User: What surface of this bacterial cupin domain-containing protein does the nanobody cover?

Target: MRFNQGELLAQIEKLPEHSRFHYPLRHGSMKVGIYAPVGVDDQTPHKQDELYIIISGNGVFEQEGTSTPFAPGDVLFVKAGIAHRFAEFSEDFKTWVIFWGPDGGE

Starting nanobody: QVQLVESGGGLVQPGGSLRLSCAASGRLSSKDVMNWVRQPPGKGLEWVSGIGLKDGKTTYADSVEGRFTIIRDNDKKMVYLQMTSLKTEDTAVYYCARTNFEYMSMDLEGQGTQVTVSS

Co-folded model of the target and the binder:
Amino acid sequence: MRFNQGELLAQIEKLPEHSRFHYPLRHGSMKVGIYAPVGVDDQTPHKQDELYIIISGNGVFEQEGTSTPFAPGDVLFVKAGIAHRFAEFSEDFKTWVIFWGPDGGE
Amino acid sequence: QVQLVESGGGLVQPGGSLRLSCAASGRLSSKDVMNWVRQPPGKGLEWVSGIGLKDGKTTYADSVEGRFTIIRDNDKKMVYLQMTSLKTEDTAVYYCARTNFEYMSMDLEGQGTQVTVSS
């Protein structure tokens, strides 16, 4: 099973501005897709462990009061229940997102 | 907490029409976005259409634009998908889903409704 980045991004661009995500791969607890936010990323802590794999763009990632820059190719790991957000991001910011595991994390 | 129940699926011939229904119970906000997504056999979820509950703005995947219409009835807490000119490629389990702005994700709440387009 293959998910093409360009085809998925084309679908996401038709979504409302604050809904720019789609996770077409669903297997057990795992969800995989792309998140491409516009404007502001106001997330609350999620129940599963999460990875981001940056496709394009630059910015600042906040996790538990720590801010780090990010760039294409970076992998960002977020444990379940940990507050995080993309505090600043360029207009071309896009990232793969992987959720997996039980509620509360491993 | 919101419950979503899909219905209206069935077997239709190519070129046929079908109307899917999504009944919502519990709390919906005027800022919510409601969506139809589908899962074809052996494939991942595909986003089909979305509608904002406040402004009524509709969006469609390229594969369904011009053939499908998403409709809301806020008073009855219903969302519909009017499907016309159905093709075999439209065969899938169809789910109604609310955008989850807390996770920036979309969880499937219902069992879905099967649409089969076959000659």

Model: Mostly loops, around target residues 15–24 and 44–46, along with helical Lys14 and strand residues such as Arg26 and Tyr35. Numbering is sequential along each chain, not by antibody convention. All structures here are modelled, and the binding outcomes are predictions drawn from them rather than measurements.

User: Could changing binder Ser105 to Thr weaken the interaction?

Model: Yes, weaker binding is predicted. Ser105 rests against target Tyr23, and the variant cannot be placed reliably, so contacts offer no explanation. The starting nanobody remains the parent sequence.

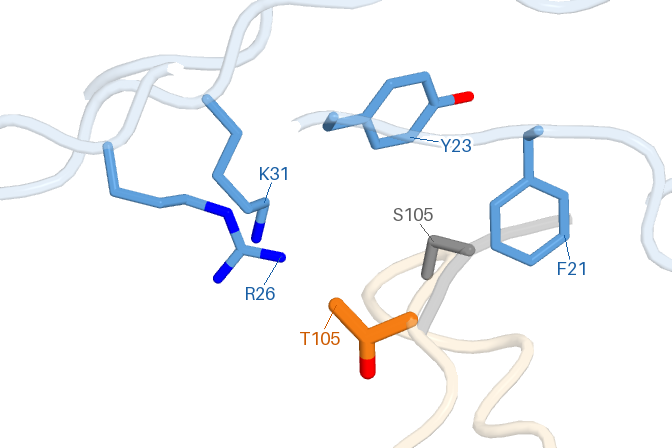
Ser105 to Thr, with the old side chain gray, the new one orange, and target residues, including Phe21 and Tyr23, blue. The close-ups each come from a single predicted structure, whose polar contacts are dashed; only those that persist from model to model count as bonds in the text.

User: Do Phe101 to Pro and Glu102 to Ser improve complementarity?

Model: Yes, predicted binding improves. Pro101 keeps target His18 but gives up Ser19, while Ser102 retains the backbone-to-backbone hydrogen bond with target Thr44. Binder Met104 gains target Val97, though binder Asp107 loses its salt bridge to target Lys31. Proline may stiffen the binding loop, but neither change is isolated. Both enter the parent sequence.

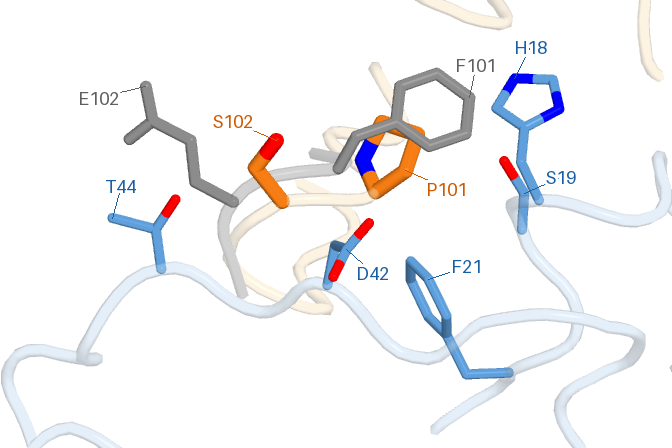
Phe101 to Pro and Glu102 to Ser, with target His18, Ser19 and Thr44.

User: What's the verdict on binder Lys31 to Ser with Ser102 to Met?

Model: Neutral: computed binding is about the same, so the parent sequence stays. Binder Lys31 only grazes target His18, leaving little to lose, and Met102 preserves the backbone pairing with target Thr44.

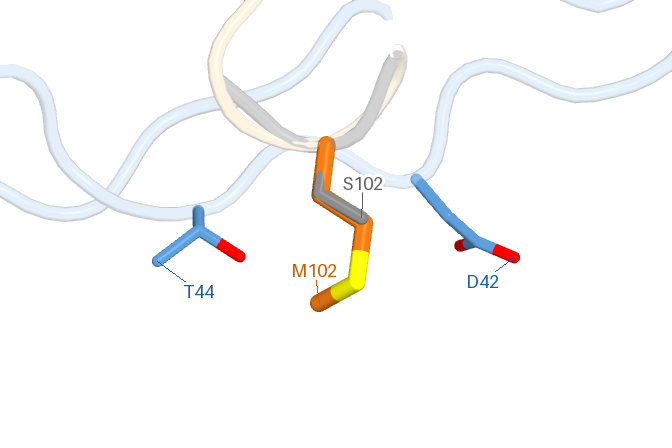
Ser102 to Met, with target Asp42 and Thr44.

User: Might Pro101 to Tyr with Leu108 to Trp bind more poorly?

Model: Yes, poorer binding is expected. Tyr101 hydrogen-bonds to target His18 and Trp108 lies against target Arg26, yet these gains don't pay off. Losing proline's rigidity may outweigh them.

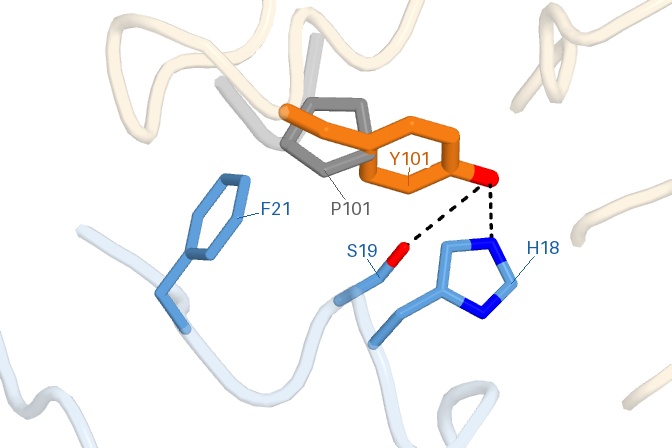
Pro101 to Tyr, with target His18, Ser19 and Phe21.

User: Do Thr59 to Ala and Ser102 to Gly leave affinity intact?

Model: No, predicted affinity drops sharply. In the parent sequence, Thr59 brushes target Lys14 and Ser102 pairs with target Thr44. The variant has no dependable bound arrangement, so loosening of the loop by glycine is only a guess.

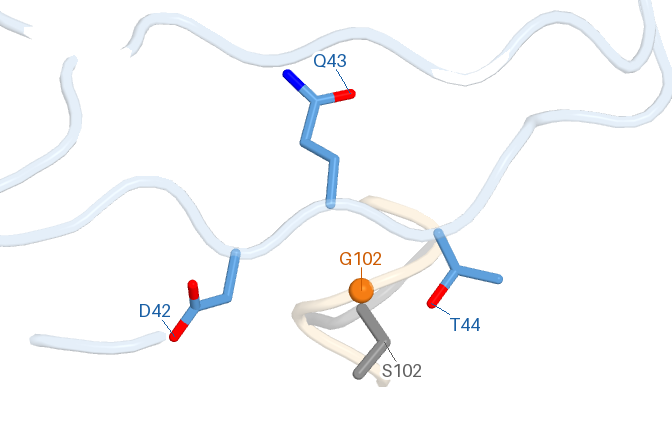
Ser102 to Gly, with target Asp42, Gln43 and Thr44.

User: Could Met104 to Phe weaken the interaction?

Model: Yes, it is predicted to. Met104 nestles among target Phe21, Tyr35, Gln43 and Val97. Phenylalanine exchanges the Val97 contact for target His46, suggesting that a rigid ring follows this pocket less well than a flexible chain.

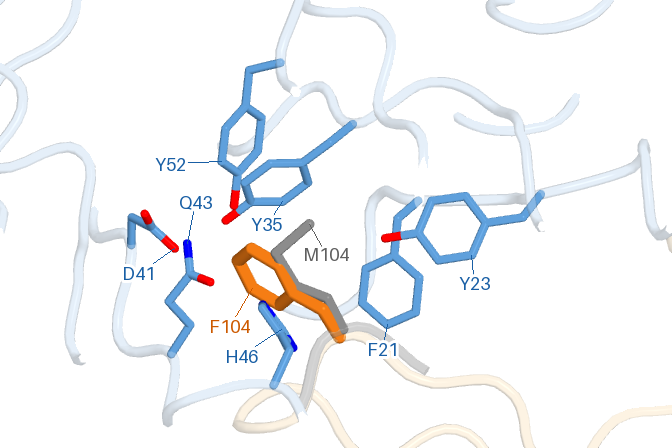
Met104 to Phe, with target Phe21, Tyr35, Gln43 and His46.

User: Do Pro101 to Gly and Ser102 to Thr improve the fit?

Model: No, modelled binding worsens. Thr102 adds packing against target Thr44, but Gly101 only skims target His18, where proline sits snugly. That loss, or a floppier loop, may be responsible.

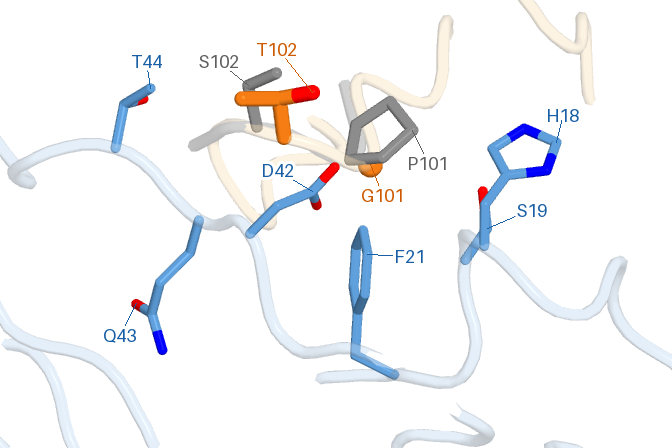
Pro101 to Gly and Ser102 to Thr, with target His18 and Thr44.

User: What's the verdict on Tyr103 to Phe with Leu108 to Val?

Model: Neutral, with similar predicted binding, so neither is kept. Phe103 still leans on target Thr44 and adds a backbone hydrogen bond to target His46, so the hydroxyl looks dispensable. Val108, like leucine, hardly reaches target Arg26.

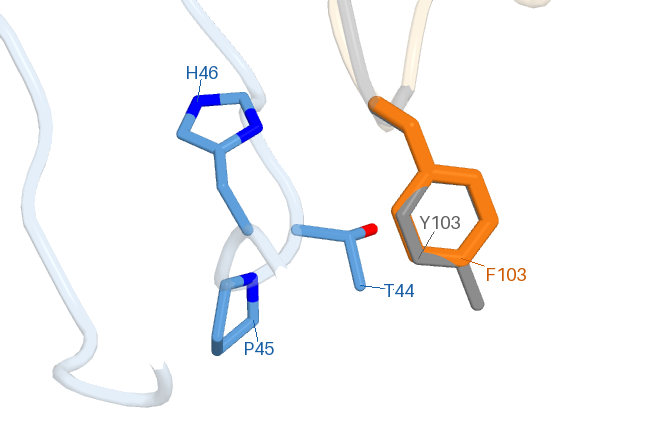
Tyr103 to Phe, with target Thr44, Pro45 and His46.

User: Might Met104 to Phe with Leu108 to Asp bind more poorly?

Model: Yes, that is the prediction. Phe104 again misses target Val97, and Asp108 finds no lasting partner. Target Arg26 gains a salt bridge with binder Glu109 but loses its hydrogen bond to the backbone of binder Met106.

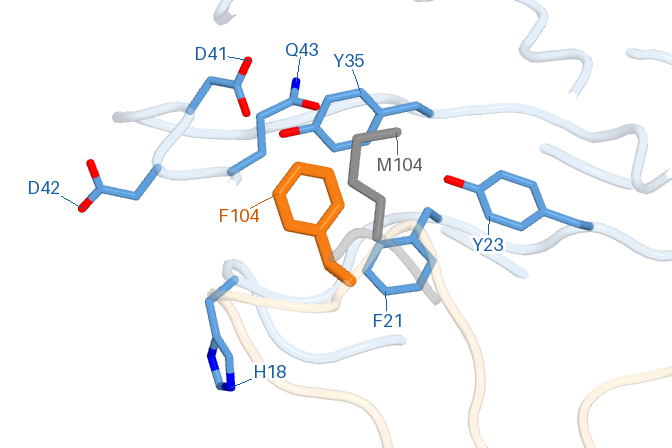
Met104 to Phe, with target Phe21, Tyr35 and Gln43.

User: Do Ser102 to Glu and Met104 to Phe leave affinity intact?

Model: No, computed affinity drops. Glu102 adds a backbone hydrogen bond to target Thr44, which apparently cannot offset phenylalanine's poorer fit, again without target Val97.

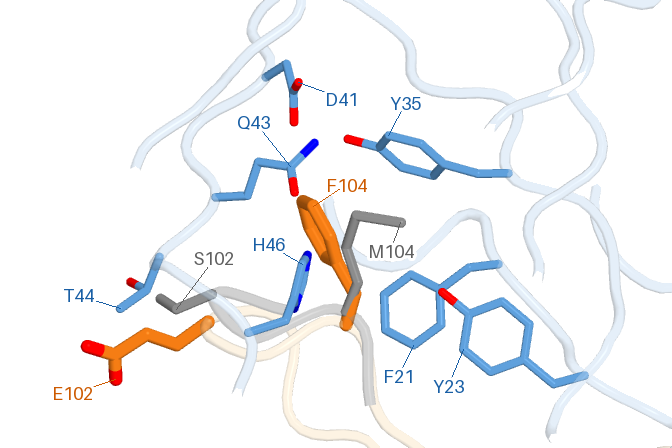
Ser102 to Glu and Met104 to Phe, with target Tyr35, Gln43 and Thr44.

User: Could Thr99 to Ser with Tyr103 to Phe weaken the interaction?

Model: Unlikely; it is expected to stay similar. Ser99 still meets target Phe21 without threonine's methyl group, and Phe103 still meets target Thr44. The parent sequence is unchanged.

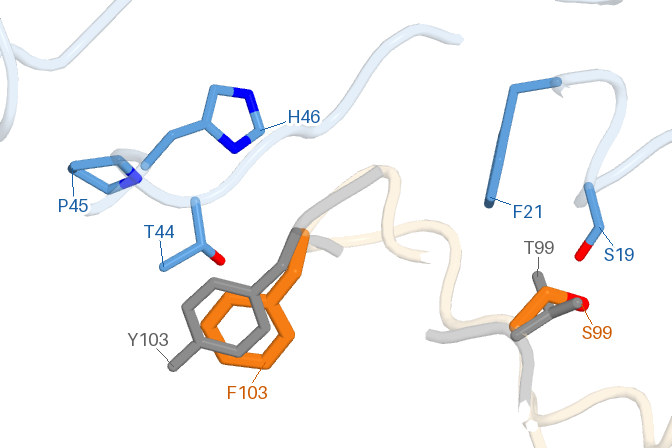
Thr99 to Ser and Tyr103 to Phe, with target Phe21 and Thr44.

User: Does Met106 to Glu improve complementarity?

Model: Yes, predicted binding improves greatly. Met106 offers only a backbone hydrogen bond to target Arg26. Glutamate keeps it, adds a salt bridge to that arginine, and packs against target His22 and Tyr23, hydrogen-bonding to the histidine and the tyrosine's backbone. A carboxylate seems well matched to this cluster of donors and positive charge. Glu106 joins the parent sequence.

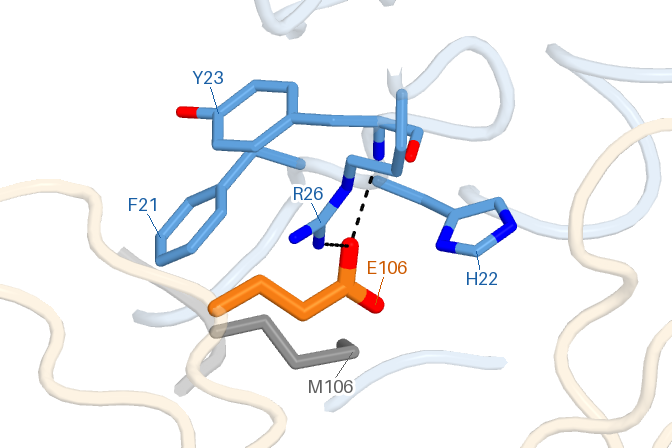
Met106 to Glu, with target His22, Tyr23 and Arg26.

User: What's the verdict on Met104 to Phe with Glu106 to Gln?

Model: Unfavourable, with much weaker predicted binding. Neutral Gln106 keeps hydrogen bonds but loses the salt bridge to target Arg26 and the packing against target Tyr23. Phe104 loses target Val97. The drop exceeds that for Phe104 alone in an earlier parent sequence, suggesting that the charge matters.

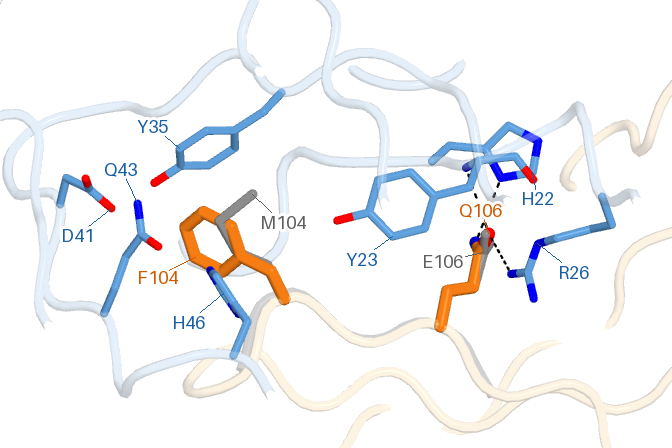
Met104 to Phe and Glu106 to Gln, with target His22, Arg26 and Tyr35.

User: Might Tyr103 to Glu with Leu108 to Tyr bind more poorly?

Model: Yes, poorer binding is expected. Tyr108 settles against target Arg26, but Glu103 lacks the ring's contact with target Thr44, and binder Met104 slips off target Phe21. This step cannot separate the two changes.

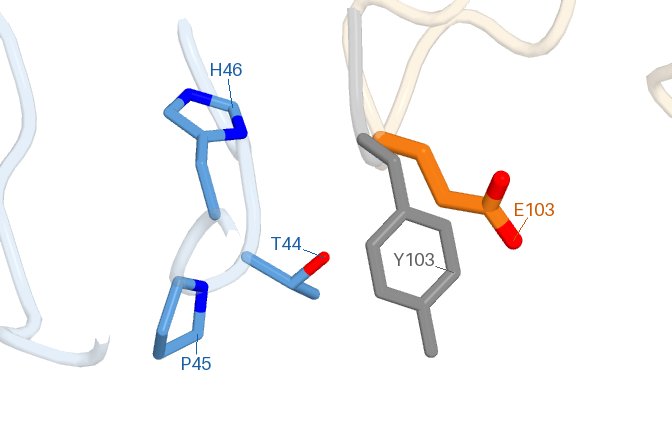
Tyr103 to Glu, with target Thr44, Pro45 and His46.

User: Do Pro101 to Ser and Ser105 to Tyr leave affinity intact?

Model: No, predicted affinity falls. Ser101 hydrogen-bonds to the backbone of target His18, and Tyr105 reaches target Lys47, Gln48 and Phe99. However, binder Tyr103, Met104 and Glu106 lose packing against target Thr44, Val97 and Tyr23 respectively. Added bulk or the missing proline may displace the loop.

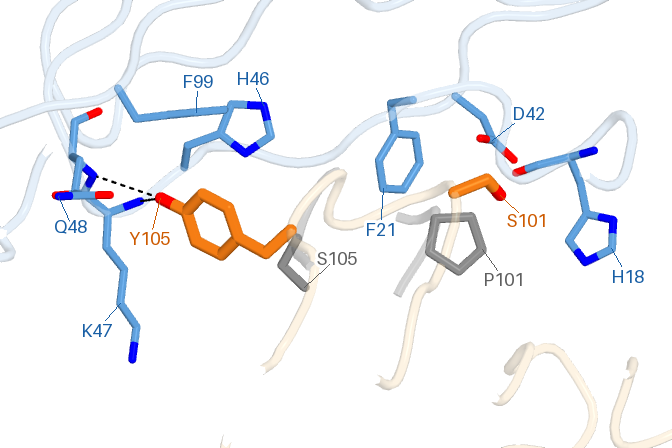
Pro101 to Ser and Ser105 to Tyr, with target His18, Lys47, Gln48 and Phe99.

User: Could Thr99 to Ile with Ser102 to Tyr weaken the interaction?

Model: Yes, modelled binding weakens. Ile99 adds contact with target Ser19 and Tyr102 with target Asp42, while binder Trp47 loses a backbone hydrogen bond to target His22. These contacts don't clearly explain the result.

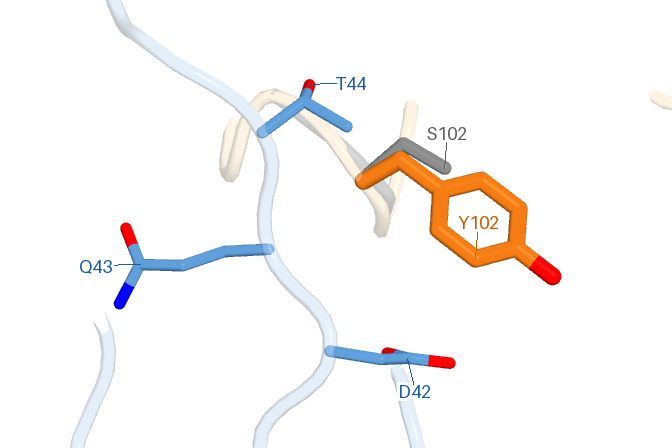
Ser102 to Tyr, with target Asp42, Gln43 and Thr44.

User: Do Gly52 to Glu and Tyr103 to Glu improve complementarity?

Model: Yes, predicted binding improves, and both are kept. Gly52 has no stable partner, whereas Glu52 rests on target Pro16, as binder Thr59 now does too. Glu103 again gives up packing against target Thr44 while keeping its backbone bond to target His46. Since Glu103 also appears in a losing pair, Glu52 may supply the gain, though no step isolates it.

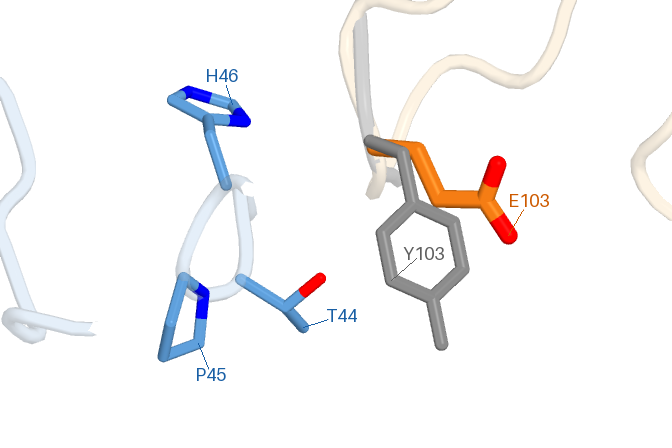
Tyr103 to Glu, with target Thr44, Pro45 and His46.

User: Which design ranks highest overall?

Model: The one carrying Glu52, Pro101, Ser102, Glu103 and Glu106, which is predicted to bind far better than the start, with a confidently modelled interface.

Final nanobody: QVQLVESGGGLVQPGGSLRLSCAASGRLSSKDVMNWVRQPPGKGLEWVSGIELKDGKTTYADSVEGRFTIIRDNDKKMVYLQMTSLKTEDTAVYYCARTNPSEMSEDLEGQGTQVTVSS

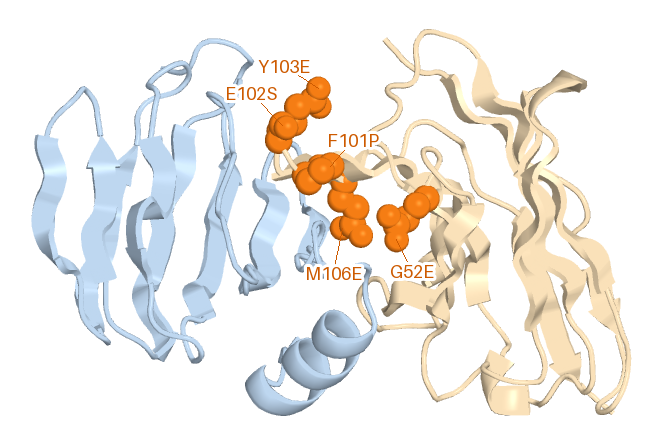
The final complex, with the target pale blue, the binder pale orange, and side chains that differ from the start as orange spheres.

User: What does this target want from a binder?

Model: The predictions favor glutamate at binder position 106, facing target His22, Tyr23 and Arg26, and flexible, hydrophobic methionine at 104, reaching target Tyr35 and Val97. They also favor binder Pro101 against target His18, together with Ser102, whose backbone pairs with target Thr44.

Outside that loop, binder Leu45 and Trp47 supply hydrophobic packing around target Pro24 and Leu15, and acidic binder Asp62 and Glu65 pair with target Lys14, although no step varies these. Binder Glu52 covers target Pro16 and is favored in combination with Glu103. Conservative swaps at binder 99, 103 and 108 appear tolerated.

The predictions disfavor Phe104 and Thr105 in the binder. On the less certain evidence of paired changes, they also argue against removing the charge at 106, replacing Pro101, putting glycine at 102, or placing large aromatics at 105 or 108.